# Side-chain changes in a minibinder against the nitrite reductase small subunit

The target was the small subunit of nitrite reductase (NADH) from Escherichia coli.

Target sequence: MSQWKDICKIDDILPETGVCALLGDEQVAIFRPYHSDQVFAISNIDPFFESSVLSRGLIAEHQGELWVASPLKKQRFRLSDGLCMEDEQFSVKHYEARVKDGVVQLRG

Starting binder sequence: MLKVELLSSKKGYDYDDDEFTVYSAKVNGIKFSFVLYASEGVESEEDIKREAREWVKEDFFVYIQ

Computed backbone of the complex, before any changes:
Amino acid sequence: MSQWKDICKIDDILPETGVCALLGDEQVAIFRPYHSDQVFAISNIDPFFESSVLSRGLIAEHQGELWVASPLKKQRFRLSDGLCMEDEQFSVKHYEARVKDGVVQLRG
Amino acid sequence: MLKVELLSSKKGYDYDDDEFTVYSAKVNGIKFSFVLYASEGVESEEDIKREAREWVKEDFFVYIQ
Repeated sequence: MSQWKDICKIDDILPETGVCALLGDEQVAIFRPYHSDQVFAISNIDPFFESSVLSRGLIAEHQGELWVASPLKKQRFRLSDGLCMEDEQFSVKHYEARVKDGVVQLRG
Repeated sequence: MLKVELLSSKKGYDYDDDEFTVYSAKVNGIKFSFVLYASEGVESEEDIKREAREWVKEDFFVYIQ
């Protein structure tokens, strides 16, 4: 079973924003959509441009689910599983994320 | 100072048809890519490298190995 890895403190992520962390050689975008400890993690790489931009995207709710829109062409990636709304073949890797004792943890 | 090596660039157009360029670069040996819009007026290689450094500084990185 994969181990949880400590990443940062929850206070390092402003509500309604995301940050990027390196997990080995993988760039992971971690999002904190609300003023709470709820966090989500997906690949930081926009698959249409192979660019490190998703952590800078706009978080939006659509039909009860949270998405991030890439800054480039606004393709939307679901925070719960990485699904690309516009083309599921371009979906991105999802990582398990949680906060425990004020620490953001990832498990891939 | 973060060492920047520009690798490649590729032009694109965003949702509103505004032109941007995606730059691929190594910043202290780690590959990153970032975006500059034509309207920002960043012209010189040195200014492009400065933008790469700012991009990396604005992202928070926590290394776990």

All structures and binding outcomes described here were computed, and none was measured.

1. The first candidate swapped V to Q at position 22, in the binder's second strand, and F to W at position 61 and I to H at position 64, in its C-terminal loop. The starting design, which served as the template, had no reliable placement on the target, so the old residues had no assignable contacts. Predicted affinity stayed about level. The candidate was also poorly placed, and the swaps were dropped.

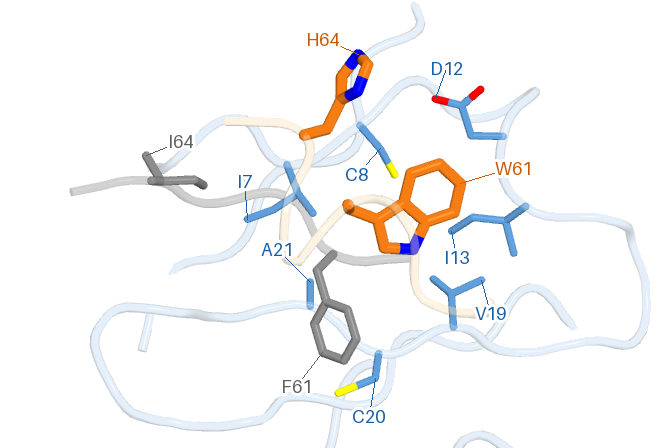
F to W at position 61 and I to H at position 64 near target C8, D12 and V19, with old side chains gray, new ones orange and target residues blue. Throughout, dashed lines are the polar contacts of just the one model drawn; the text goes by what most predictions agree on, which may be fewer bonds.

2. The next swaps were D to W at position 59, in the helix, and I to D at position 64 and Q to F at position 65, in the terminal loop, all at sites without known partners. The calculation showed no real preference. The added aromatic surface left the binding mode unresolved.

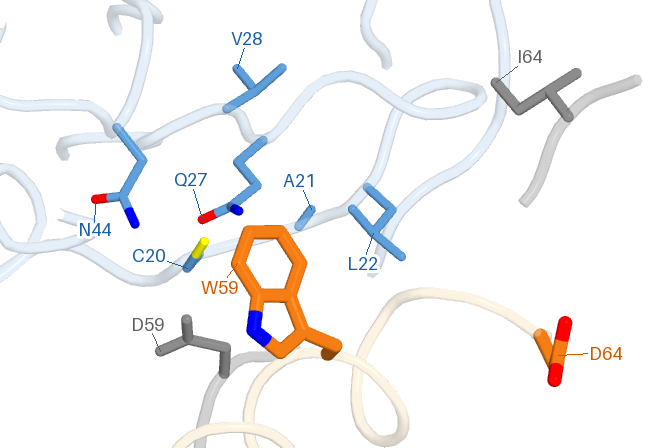
D to W at position 59 and I to D at position 64 near target C20, L22 and Q27, with the old binder overlaid on the new pose.

3. A single swap, S to H at position 33, replaced a third-strand serine whose contacts were undefined. Predicted affinity hardly moved, and the template was kept. The candidate did, however, take up a definite position, with H33 against target E50 and S51 and its backbone hydrogen-bonded to target S52.

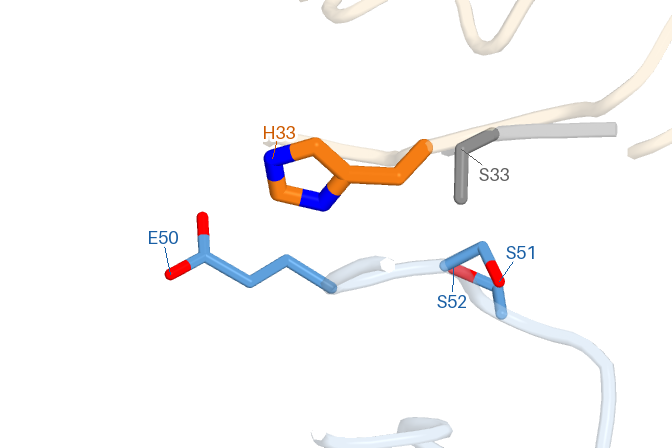
S to H at position 33 beside target E50, S51 and S52.

4. This candidate combined W to Y at position 55 and D to E at position 59, in the helix, with Y to K at position 63, in the terminal loop. None of the old residues had established contacts. There was neither a predicted gain nor a loss. Binder Y55 hydrogen-bonded to target S52, E59 formed a salt bridge with target R56, and K63 lay against target V19, but these plausible pairings brought no computed advantage.

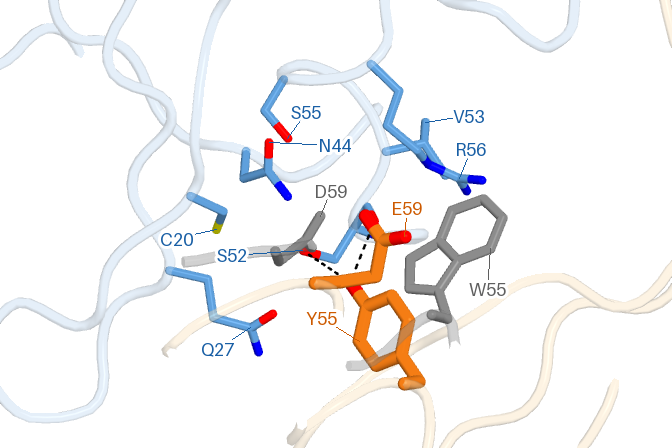
W to Y at position 55 and D to E at position 59 near target S52, V53 and R56.

5. The still unplaced template next received I to W at position 30 in the third strand, W to Q at position 55 in the helix, and F to W at position 60 just beyond it. By the model, the candidate was about as likely to bind as before. No dependable interface emerged.

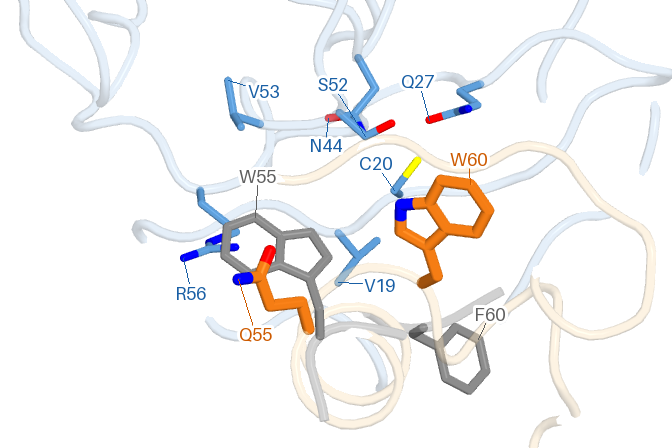
F to W at position 60 and W to Q at position 55 near target C20, Q27, S52 and R56.

6. The swaps D to Y at position 14, V to W at position 35 and W to Y at position 55 altered the first strand, third strand and helix, again at sites with undefined contacts. Predicted affinity fell. Neither design could be placed reliably, so the contacts offered no explanation.

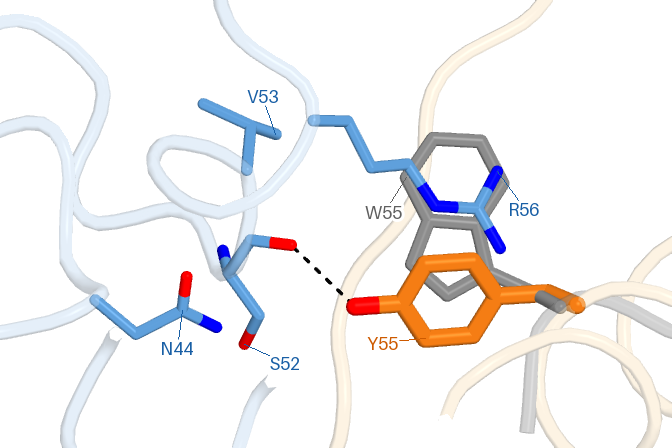
W to Y at position 55 near target N44, S52, V53 and R56.

7. Two third-strand swaps, K to H at position 31 and F to L at position 32, accompanied E to W at position 58 in the helix. What the old residues touched was unknown. Predicted affinity was essentially unchanged, the placement stayed uncertain, and the starting design remained the template.

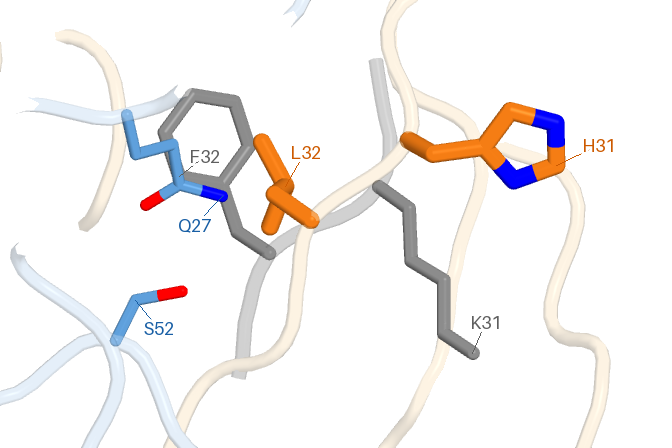
F to L at position 32 and K to H at position 31 near target Q27 and S52.

8. Here F to L at position 32 was combined with S to A at position 33 and D to T at position 59, replacing strand and helix residues without assignable partners. The calculation favored this candidate, and it became the template. Binder A33 rested on target S51 and hydrogen-bonded through its backbone to target S52, T59 hydrogen-bonded to target R56, and L32 only grazed target Q27 and S52. Smaller side chains may have let the third strand approach the target loop, but no swap could be credited individually.

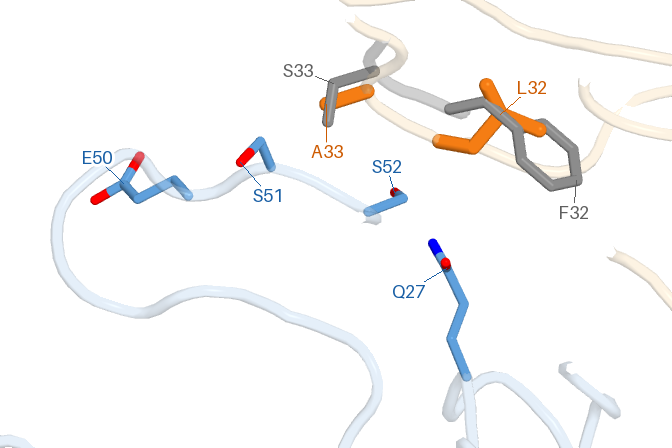
S to A at position 33 and F to L at position 32 beside target Q27, E50, S51 and S52.

9. The swap F to W at position 60 enlarged a loop residue that lay against target C20, L22 and Q27. Predicted affinity held steady, and the swap was not kept. Binder W60 retained those partners and reached target A21, while binder T59 and V62 gained contact with target C20 and C8, respectively. The site apparently accepted either aromatic ring without rewarding the larger one.

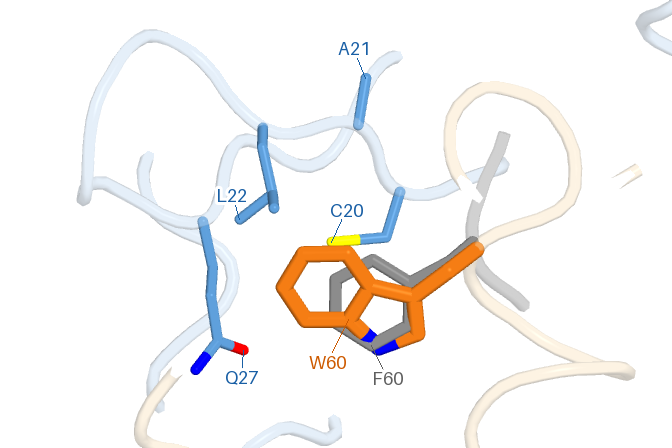
F to W at position 60 beside target C20, A21, L22 and Q27.

10. This candidate carried Y to V at position 13, T to V at position 59 and Y to F at position 63. In the template, the backbone of first-strand Y13 hydrogen-bonded to target K73, T59 hydrogen-bonded to target R56, and Y63 had no consistent partner. The result was a predicted loss. Binder V13 kept the backbone bond and F63 met target I7 and C8, whereas V59 bonded to the backbone of target C20 but merely rested against R56. Binder Y15 lost contact with target K73, although other contacts appeared, including a salt bridge from binder K10 to target E50. Valine lacks threonine's hydroxyl, so the missing bond to the arginine was a plausible cause, though not an isolated one.

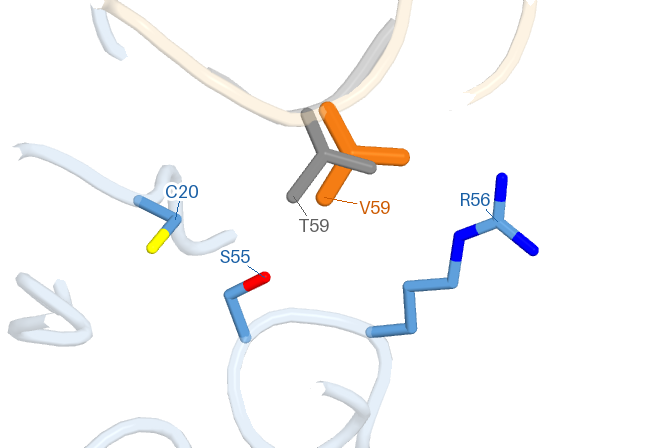
T to V at position 59 beside target C20, S55 and R56.

11. The swaps were Y to I at position 15, V to K at position 22 and I to Y at position 30. Binder Y15, in a loop, had lain against target K73 and K74 with its backbone bonded to target L72, while V22 had touched target S51 and I30 target L22. Predicted affinity decreased sharply, and the binder no longer had a reliable placement. Removing a ring from the lysines, putting charge at a small packing site or adding bulk at position 30 could each have contributed.

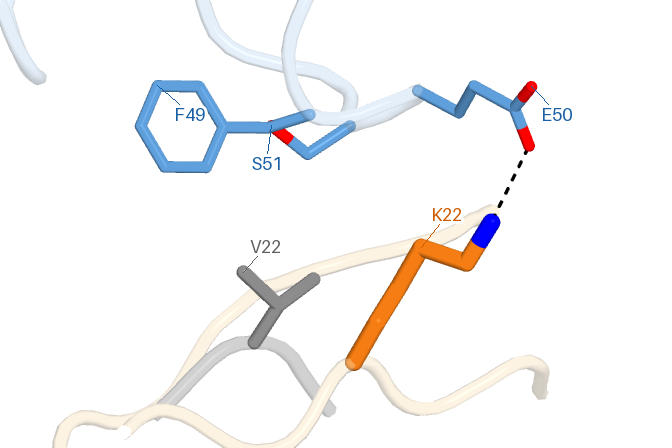
V to K at position 22 near target F49, E50 and S51.

12. This candidate joined A to S at position 33 with E to D at position 58 and F to I at position 61. Binder A33 had contacted target S51 and S52, E58 had formed a salt bridge with target R56, and F61 had touched target C8 and D12 while bonding to the backbone of target C20. The combination was disfavored by the calculation. Binder S33 added hydrogen bonds to target E50 and S52, and I61 extended to target V19 and A21. However, D58 scarcely reached target R56, and binder W55 lost contact with it too. The shorter aspartate may have loosened the helix from the arginine, although the other swaps could not be excluded.

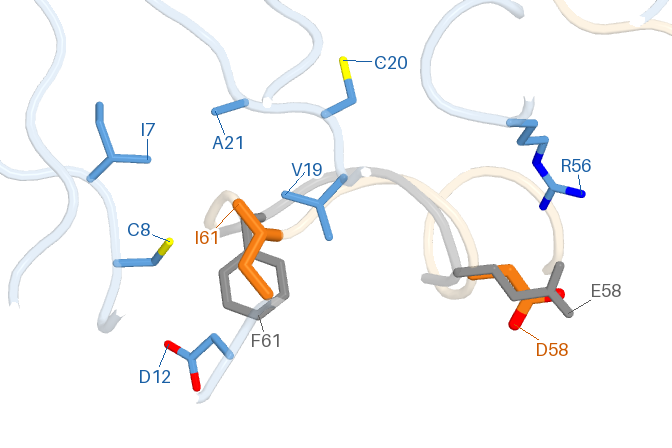
F to I at position 61 and E to D at position 58 near target C8, V19, C20 and R56.

13. The swap I to H at position 30 changed a third-strand residue that leaned on target L22. Predicted affinity rose greatly, and the candidate became the template. Binder H30 leaned on the same leucine, so the contacts did not explain the gain. A polar ring might have suited a site near the acidic target D25, but no bond to it was evident in this candidate.

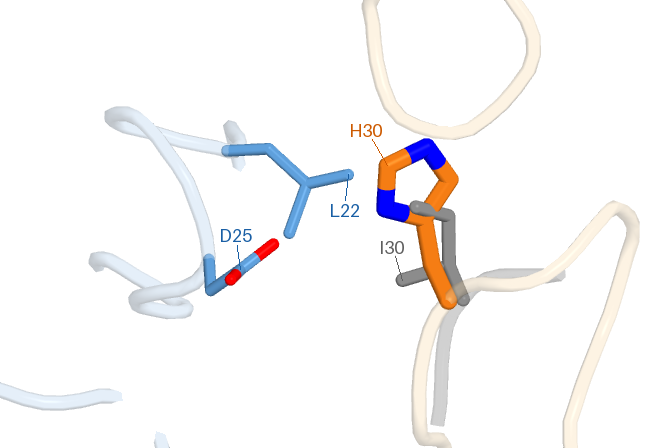
I to H at position 30 beside target L22 and D25.

14. Next came S to K at position 24, W to H at position 55 and F to V at position 61. In this template, second-strand S24 had no regular partner, W55 lay on target V53 and R56, and F61 on target D12 and V19. The calculation barely distinguished the two designs, so the template stood. Binder K24 formed a salt bridge with target E50, H55 touched target S52, and V61 added contact with target C8 and a backbone bond to target C20. Binder F60 also gained target A21 and L22, yet the rearrangement yielded no net predicted benefit.

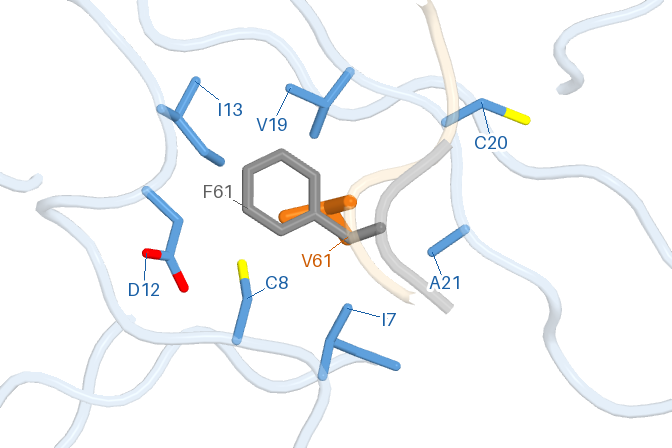
F to V at position 61 beside target C8, D12, V19 and C20.

15. The swaps W to H at position 55 and F to V at position 61 were repeated on the same template, now with E to A at position 51, a helix site without lasting target contact. Predicted affinity increased, and all three swaps were carried forward. Binder H55 hydrogen-bonded to target R56 and the backbone of target S52, while V61 sat on target C8 and V19 and bonded to the backbone of target C20. Binder H30 gained a hydrogen bond to target D25, and F60 again reached target A21 and L22. The contrast with the preceding candidate pointed to adding A51 or omitting K24 in the binder. Any effect of the alanine was presumably indirect, perhaps through helix stability or removal of charge.

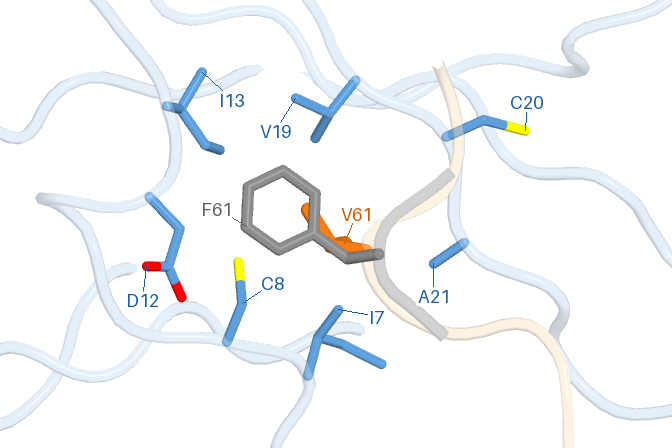
F to V at position 61 beside target C8, V19, C20 and A21.

16. The swap F to W at position 20 enlarged a second-strand residue nestled against target F49 and L72. A large predicted loss followed, and the model could no longer place the binder with confidence. The indole was probably too bulky, or wrongly shaped, for this hydrophobic site, although the same swap had been tolerated at position 60.

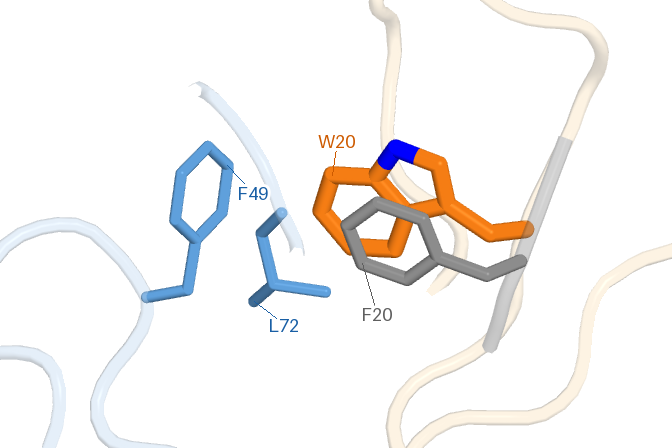
F to W at position 20 beside target F49 and L72.

17. This candidate combined Y to Q at position 15, H to F at position 30 and Y to M at position 37. Binder Y15 had engaged target L72, K73 and K74, H30 had touched target L22 and hydrogen-bonded to target D25, and third-strand Y37 had brushed target P71 and L72. By the model, it was far less likely to bind. Binder Q15 lost target K73, F30 lay against target L22, D25 and Q27 without the hydrogen bond, and M37 had no steady partner. Binder D14, K31 and A33 also lost contacts. As in candidate 11, positions 15 and 30 changed together, suggesting that at least one of them mattered.

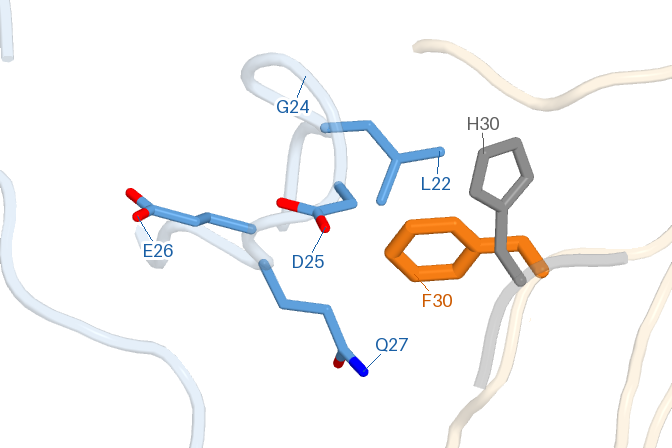
H to F at position 30 beside target L22, D25 and Q27.

Candidate 15 was the best design overall, with a large predicted gain over the start. It carried the new residues H30, L32, A33, A51, H55, T59 and V61.

Final binder sequence: MLKVELLSSKKGYDYDDDEFTVYSAKVNGHKLAFVLYASEGVESEEDIKRAAREHVKETFVVYIQ

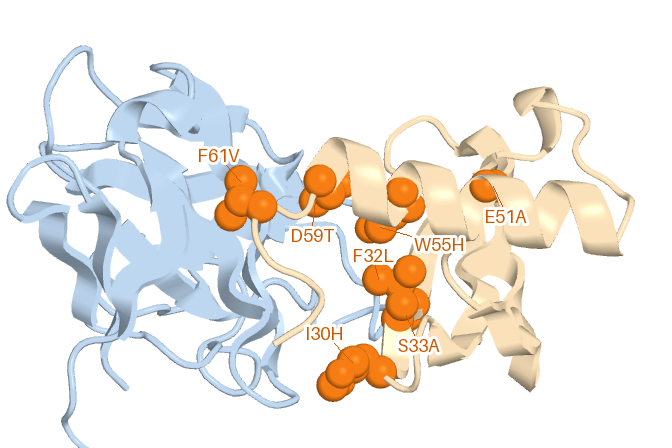
The whole final complex, with the target pale blue, the binder pale orange and side chains that differ from the start shown as orange spheres.

The predictions favored a binder that paired its backbone with the target's, through Y15 with target L72, A33 with target S52, and T59, V61 and V62 with the target strand at C20 and L22. The clearest side-chain preferences, each isolated by a single swap, were histidine over isoleucine at position 30, beside target L22 and D25, and phenylalanine over tryptophan at position 20, against target F49 and L72. Combined swaps gave weaker support for polar partners around target R56 (binder H55, E58 and T59), tyrosine at position 15 against target K73 and K74, and small nonpolar residues at positions 22 and 33 against target S51. Position 60 accepted either aromatic residue tried, and valine sufficed at position 61.

The calculation argued against enlarging binder F20 and, less certainly, against shortening E58, removing the hydroxyl of T59, replacing Y15, or putting lysine at position 22 or tyrosine or phenylalanine at position 30. Extra contacts alone, even salt bridges, did not reliably raise predicted affinity.